Client: The target is the DUF2470 domain-containing protein from Geotrichum candidum: MTQHSDSPIKTIDQLITYINKFHTLALYDLLIVHASVDIDPAAPTSHIRLLTIKPDRLILEYESAFFNLPVKARIPVNPPFPSVTDADTADVRARILDGLAREAAHDRGFVTTAPVTSYLLPTSFLELGVIVGTFLNVPPLRDYVFSHFLPDSVANSEVIRAIEYYPWLLFVSVMAIHATELVTLMRPLAYRARVAPEVKWRWYFATLTEGYPAIRRLKTLLK

The starting binder is a nanobody, numbered sequentially along its chain: QVQLQESGGGLVQAGGSLRLSCAASGITGIVIQMAWYRQTPGKQRERIAIIYIDGSTKYVDSVKGRFTISRDDAKNTMYLQMNSLIPEDTAVYYCNLSVLRNGYLDFFWGRGTQVTVSS

Modelled complex:
Amino acid sequence: MTQHSDSPIKTIDQLITYINKFHTLALYDLLIVHASVDIDPAAPTSHIRLLTIKPDRLILEYESAFFNLPVKARIPVNPPFPSVTDADTADVRARILDGLAREAAHDRGFVTTAPVTSYLLPTSFLELGVIVGTFLNVPPLRDYVFSHFLPDSVANSEVIRAIEYYPWLLFVSVMAIHATELVTLMRPLAYRARVAPEVKWRWYFATLTEGYPAIRRLKTLLK
Amino acid sequence: QVQLQESGGGLVQAGGSLRLSCAASGITGIVIQMAWYRQTPGKQRERIAIIYIDGSTKYVDSVKGRFTISRDDAKNTMYLQMNSLIPEDTAVYYCNLSVLRNGYLDFFWGRGTQVTVSS
Repeated sequence: MTQHSDSPIKTIDQLITYINKFHTLALYDLLIVHASVDIDPAAPTSHIRLLTIKPDRLILEYESAFFNLPVKARIPVNPPFPSVTDADTADVRARILDGLAREAAHDRGFVTTAPVTSYLLPTSFLELGVIVGTFLNVPPLRDYVFSHFLPDSVANSEVIRAIEYYPWLLFVSVMAIHATELVTLMRPLAYRARVAPEVKWRWYFATLTEGYPAIRRLKTLLK
Repeated sequence: QVQLQESGGGLVQAGGSLRLSCAASGITGIVIQMAWYRQTPGKQRERIAIIYIDGSTKYVDSVKGRFTISRDDAKNTMYLQMNSLIPEDTAVYYCNLSVLRNGYLDFFWGRGTQVTVSS
């Protein structure tokens, strides 16, 4: 991570560039918490950037819908950034800003300061088994498996015969449970975690096929 | 320079009313918005009402229909009329204002006033 001289953030200008590239949501959170500004980060006209980090304040620029022009907001930092050597200034300020960003995100009801842009593939036996079971629960496939891959003693059981008598009932019931988990658990979690649109549908599809295990897996990215 | 003075807080019985005032002095720009926040111990500040320079207002759901924010632009004073108070409204109430000057937006806070609603 830090074995390259260019990898760590060493200057305030590098810190500002890093924040503007990767943490614009944190800037929105700070602005909204401190300024009571009703701004939508997802709006097409939305624009924000960090201009300057001063010892006692941040200067942000955002597009004001009310004025129809860019406005510079001065966000106080209290207590002010500590005086440290020039070599340590960017690192100390980065750590303090990270704390402020987490606090602002928490105050707005979020659990992240940047979008979740990744999707984790399932790797546990439980998750893989649920995925396989969900696909094999489609009645034509399930009937094929039951007729070809189960011992006769199991295939002739009362449970299997009941499933075969109402071939779509189990499938619809499982899909209804997974859809309920999607709506009541995954969608709120994806909102609070600020899952990026480009991966959000993958998490939603995973919830339909896996149910709760997909929700638990997303939570591991949030710690 | 800019100073905010809250007044009107105190103890009131449930169902009662209070009127909070926030007087601003030392303003050297355009006040584009004024807001009331409240904070209960152990929780973060919550914006409960805001009024903009054009007179439009917004409220958090827990106070809609009970609280009314207004402003007197001539005196740079904001008011919060709080009716039908419930014990859950007990908090320190803060006023906040946003001032635009020379392209910069600055934010100022009052010291807070205690509101206590007894059951």

Consultant: Every structure and ranking here comes from computed predictions, not from measurements.

Client: The first step changes the binder's threonine 57 to isoleucine, serine 98 to valine and leucine 100 to valine. How does it fare?

Consultant: It ranks worse, so the start remains the incumbent, our best design so far. Originally, Leu100 rests against the target's Phe67, Ser98 grazes its Ala35, and Thr57 has no steady partner. The shorter Val100 may reach Phe67 less well, but the variant has no reliable pose to confirm that.

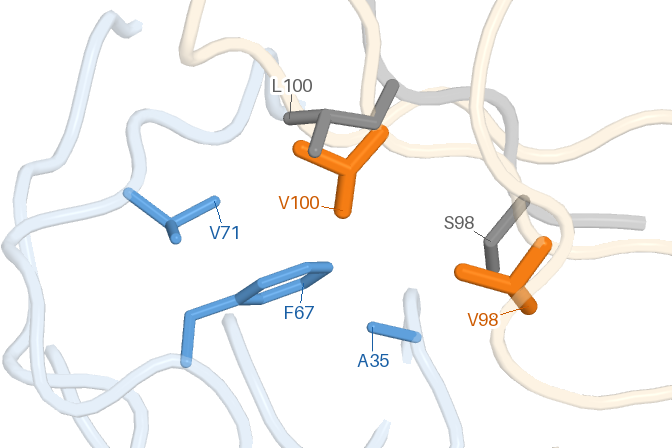
Leucine 100 to valine and serine 98 to valine, with old side chains gray, new ones orange, and target Ala35, Phe67 and Val71 blue. Each close-up shows one of several predicted models, with close polar atoms joined by dashes; the text counts only contacts that most of the models share.

Client: What about isoleucine 53 to leucine, leucine 100 to isoleucine and phenylalanine 107 to glutamine?

Consultant: This ranks better, and all three edits carry forward. Leu53 keeps the contact with target Phe66, while Ile100 reaches target Val71 as well as Phe67. Gln107 gives up packing on target Ala73, Arg74 and Ile75, but stays against Ala35 and hydrogen-bonds to its backbone, which binder Gln33 stops doing. Broader hydrophobic packing at 100 or the new bond could explain the gain.

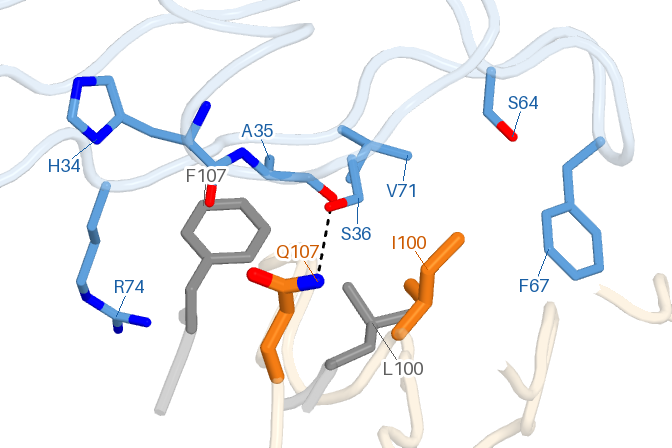
Phenylalanine 107 to glutamine and leucine 100 to isoleucine, with target Ala35, Phe67, Val71 and Arg74.

Client: And lysine 58 to tyrosine, serine 98 to valine and glutamine 107 to leucine?

Consultant: That ranks far worse, with no dependable pose. Tyrosine cannot replace Lys58's salt bridge to target Asp38, leucine cannot make Gln107's hydrogen bond, and valine adds bulk near target Ala35. Any of these might contribute.

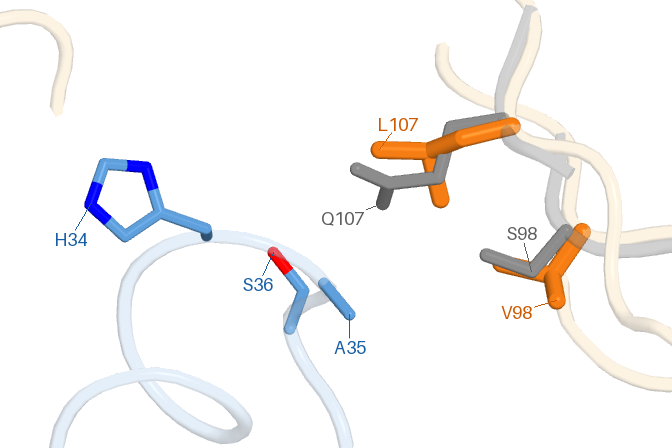
Glutamine 107 to leucine and serine 98 to valine, overlaid on the earlier pose near target His34, Ala35 and Ser36.

Client: How do glutamine 33 to tyrosine and tyrosine 104 to valine do?

Consultant: Together they rank far worse. In the incumbent, Gln33 hydrogen-bonds to the backbone of target Ser36, and Tyr104 lies against target Lys72 and Arg74. A bulky ring at 33 may not fit beside that backbone, though the variant cannot be placed confidently.

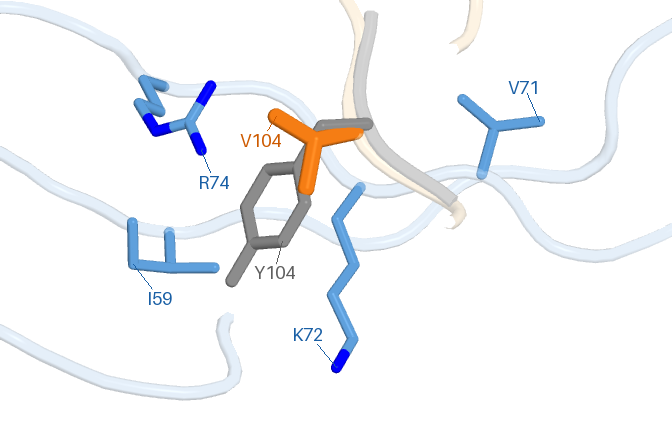
Tyrosine 104 to valine, overlaid on the earlier pose near target Lys72 and Arg74.

Client: Next come tyrosine 52 to arginine and aspartate 106 to tyrosine. What happens?

Consultant: The design ranks far worse and finds no convincing pose. Tyr52 normally hydrogen-bonds to target Asp38 and packs against it and Phe66, while Asp106 pairs with target Arg74. Losing the ring at 52, the salt bridge or both is a plausible cause.

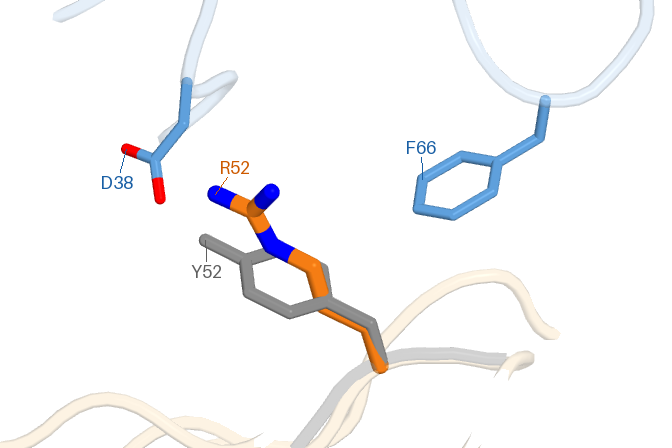
Tyrosine 52 to arginine, overlaid on the earlier pose near target Asp38 and Phe66.

Client: What of isoleucine 32 to lysine, serine 98 to threonine and tyrosine 104 to leucine?

Consultant: This step also ranks far worse. Ile32 sits against target Phe67, where a charge probably fits poorly. But threonine also adds bulk near target Ala35, and leucine replaces the ring on target Lys72 and Arg74. With the pose uncertain, the cause stays open.

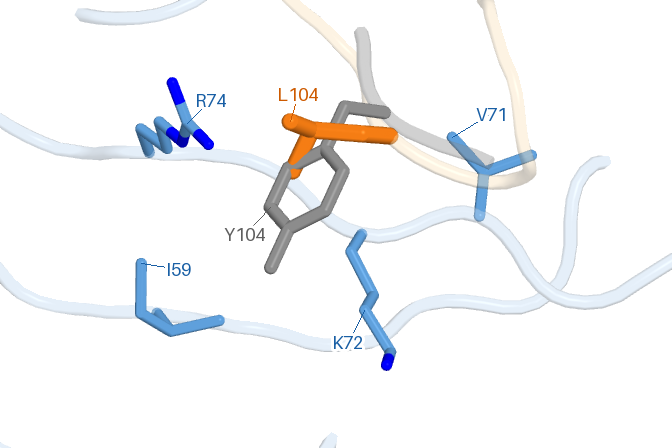
Tyrosine 104 to leucine, with target Ile59, Val71, Lys72 and Arg74.

Client: And tyrosine 52 to phenylalanine with tyrosine 104 to valine?

Consultant: The pair ranks worse. Phe52 still touches target Asp38, but lacks the hydroxyl to bond with it and loses contact with Phe66. Val104 only brushes target Val71, Lys72 and Arg74. Either loss could matter.

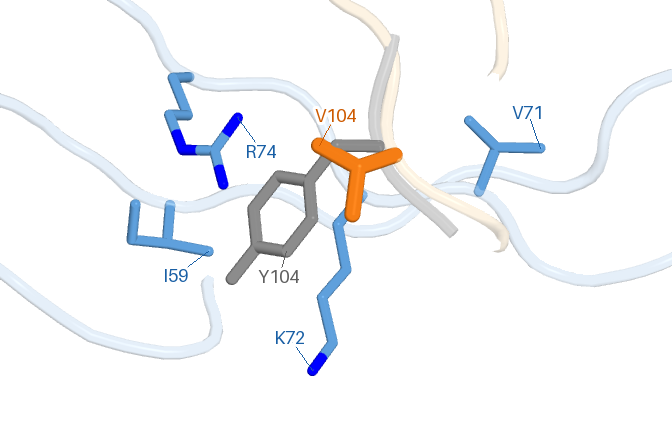
Tyrosine 104 to valine, beside target Val71, Lys72 and Arg74.

Client: How about leucine 53 to lysine and valine 99 to threonine?

Consultant: It ranks better and becomes the incumbent. The contacts do not explain why: Lys53 only skims target Phe66, where leucine packed, and position 99 has no steady contact before or after.

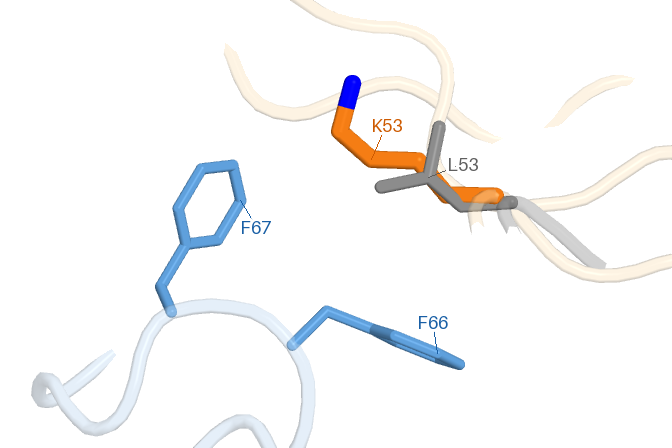
Leucine 53 to lysine, beside target Phe66 and Phe67.

Client: What follows from lysine 58 to asparagine and tyrosine 104 to isoleucine?

Consultant: The result ranks worse. Position 58 loses its now faint contact with target Asp38, and Ile104 scarcely reaches target Lys72 and Arg74. Binder Arg47 and Tyr52 also lose their polar bonds to Asp38, though it is unclear which change matters.

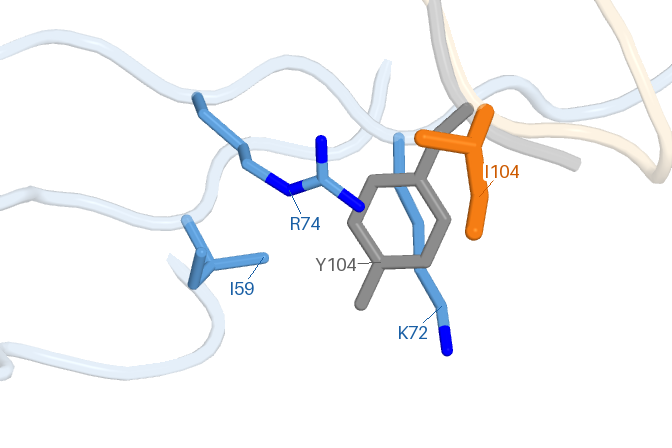
Tyrosine 104 to isoleucine, with target Ile59, Lys72 and Arg74.

Client: And isoleucine 50 to lysine with glutamine 107 to phenylalanine?

Consultant: They rank far worse, leaving no trustworthy pose. Ile50 grazes target Asp38, and Gln107 rests on target Ala35. The starting design accommodates Phe107, so suspicion leans toward Lys50, despite the opposite charge nearby, but this step does not isolate it.

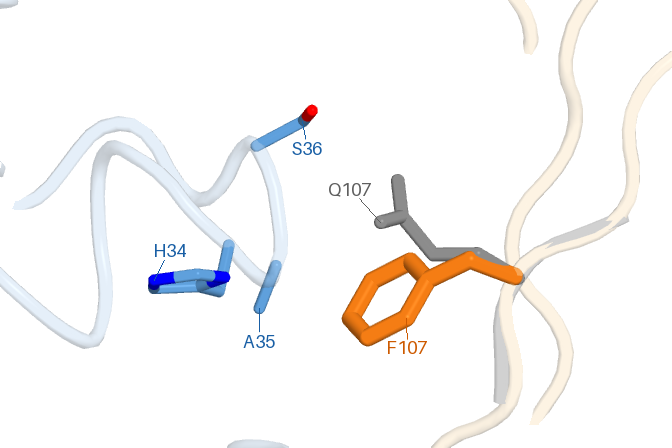
Glutamine 107 to phenylalanine, overlaid on the earlier pose near target His34, Ala35 and Ser36.

Client: What do glycine 103 to alanine and leucine 105 to phenylalanine give?

Consultant: A design that ranks worse. Both positions keep their backbone hydrogen bonds to target Lys72, in a strand. Phe105, however, packs on target Ala35 and Val37, whereas leucine meets Tyr62. The larger ring or the added methyl at 103 may suit this stretch of the binder's CDR3 loop less well.

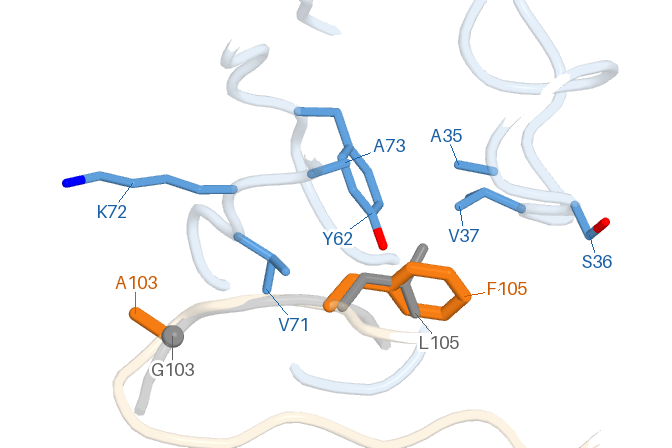
Leucine 105 to phenylalanine and glycine 103 to alanine, with target Ala35, Val37, Tyr62 and Lys72.

Client: Now take lysine 53 to serine, isoleucine 100 to aspartate and glutamine 107 to phenylalanine.

Consultant: That ranks far worse, and the binder shifts to a different pose. Ser53 moves from target Phe66 to His4 and Ser5, Asp100 hydrogen-bonds to target Tyr18 and His23, and Phe107 moves from target Ala35 to Ala94 and Arg95. A charge at 100 probably disfavors the hydrophobic patch of Phe67 and Val71 that isoleucine covers.

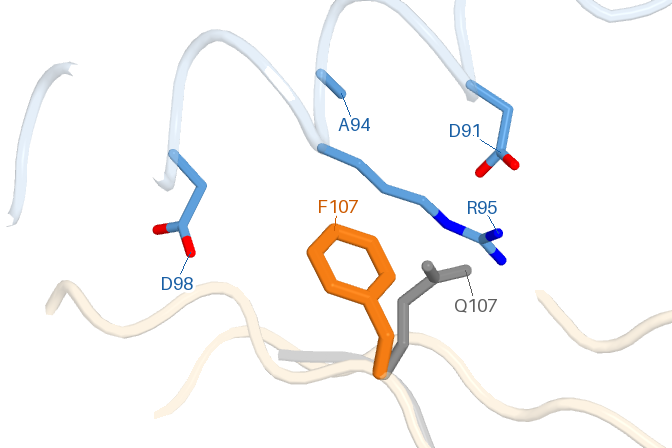
Glutamine 107 to phenylalanine, with the old binder overlaid on the new pose near target Ala94 and Arg95.

Client: How do isoleucine 30 to methionine and glutamine 107 to threonine compare?

Consultant: They rank about the same, so the incumbent stays. Met30 packs on target Phe67 as isoleucine does, and Thr107 keeps contact with target Ala35 while bonding to its backbone. Both positions seem to accept chemically similar substitutes.

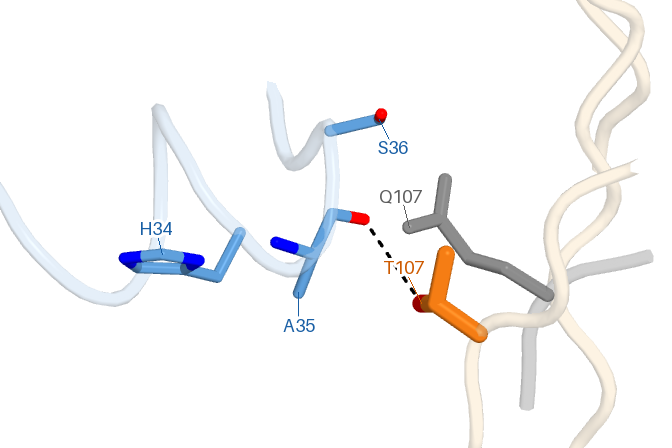
Glutamine 107 to threonine, beside target His34, Ala35 and Ser36.

Client: What about tyrosine 104 to asparagine alone?

Consultant: The ranking is essentially unchanged, and the edit is not kept. Asn104 makes only glancing contact with target Val71, Lys72 and Arg74, so tyrosine's packing appears dispensable. The earlier setbacks involving 104 may therefore reflect their companion edits, or a poor fit for branched hydrophobic side chains.

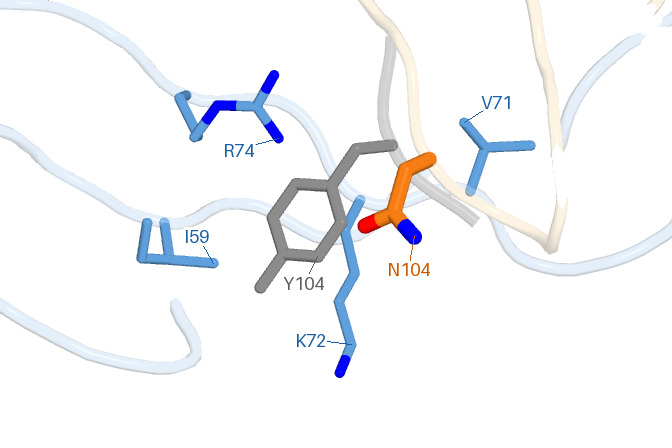
Tyrosine 104 to asparagine, with target Val71, Lys72 and Arg74.

Client: And tyrosine 104 to tryptophan alone?

Consultant: It ranks better and takes over as incumbent. Trp104 keeps the packing on target Lys72 and Arg74 and also reaches Ile59. Its larger ring plausibly covers more of those long side chains and their hydrophobic neighbor. Meanwhile, binder Arg47 trades its salt bridge with target Asp38 for a hydrogen bond to Ser36, and binder Tyr52 loses its bond to Asp38.

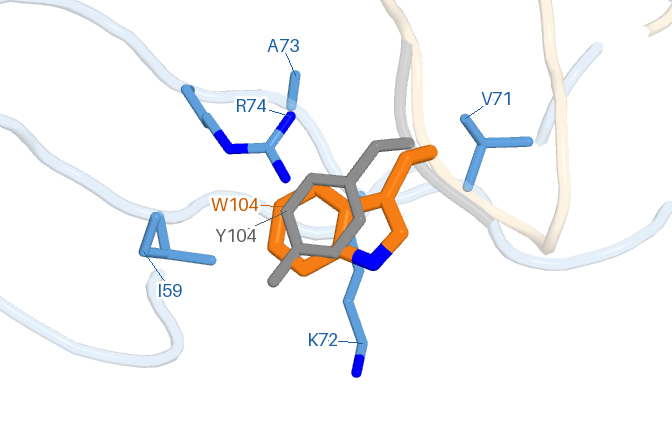
Tyrosine 104 to tryptophan, with target Ile59, Lys72 and Arg74.

Client: Which design is best overall?

Consultant: This incumbent, which ranks far better than the start and has a confidently predicted interface. It carries isoleucine 53 to lysine, valine 99 to threonine, leucine 100 to isoleucine, tyrosine 104 to tryptophan and phenylalanine 107 to glutamine: QVQLQESGGGLVQAGGSLRLSCAASGITGIVIQMAWYRQTPGKQRERIAIIYKDGSTKYVDSVKGRFTISRDDAKNTMYLQMNSLIPEDTAVYYCNLSTIRNGWLDQFWGRGTQVTVSS

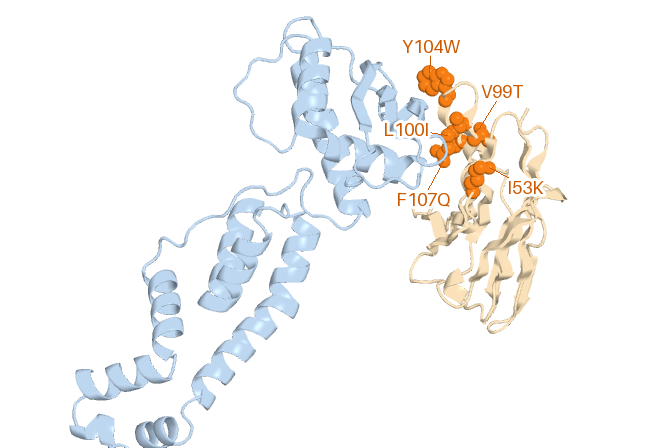
The final complex, with the target pale blue, the binder pale orange and side chains that differ from the start as orange spheres.

Client: What does this target want from a binder?

Consultant: The predictions favor a CDR3 whose Gly103 and Leu105 pair with the backbone of target Lys72, with acidic Asp106 facing target Arg74. They prefer tryptophan's large ring at 104, the only gain traced to a single edit. Hydrophobic side chains at binder positions 30, 32 and 100 cover target Phe67, while polar Gln33, Arg47, Tyr52 and Gln107 hydrogen-bond to the target's stretch from His34 to Ser36.

The warnings are less certain, because they come from combined edits. The predictions lean against charges at binder positions 32, 50 and 100, replacing Tyr52, enlarging residues 33, 98, 103 or 105, and putting a bulky hydrophobic side chain at 107.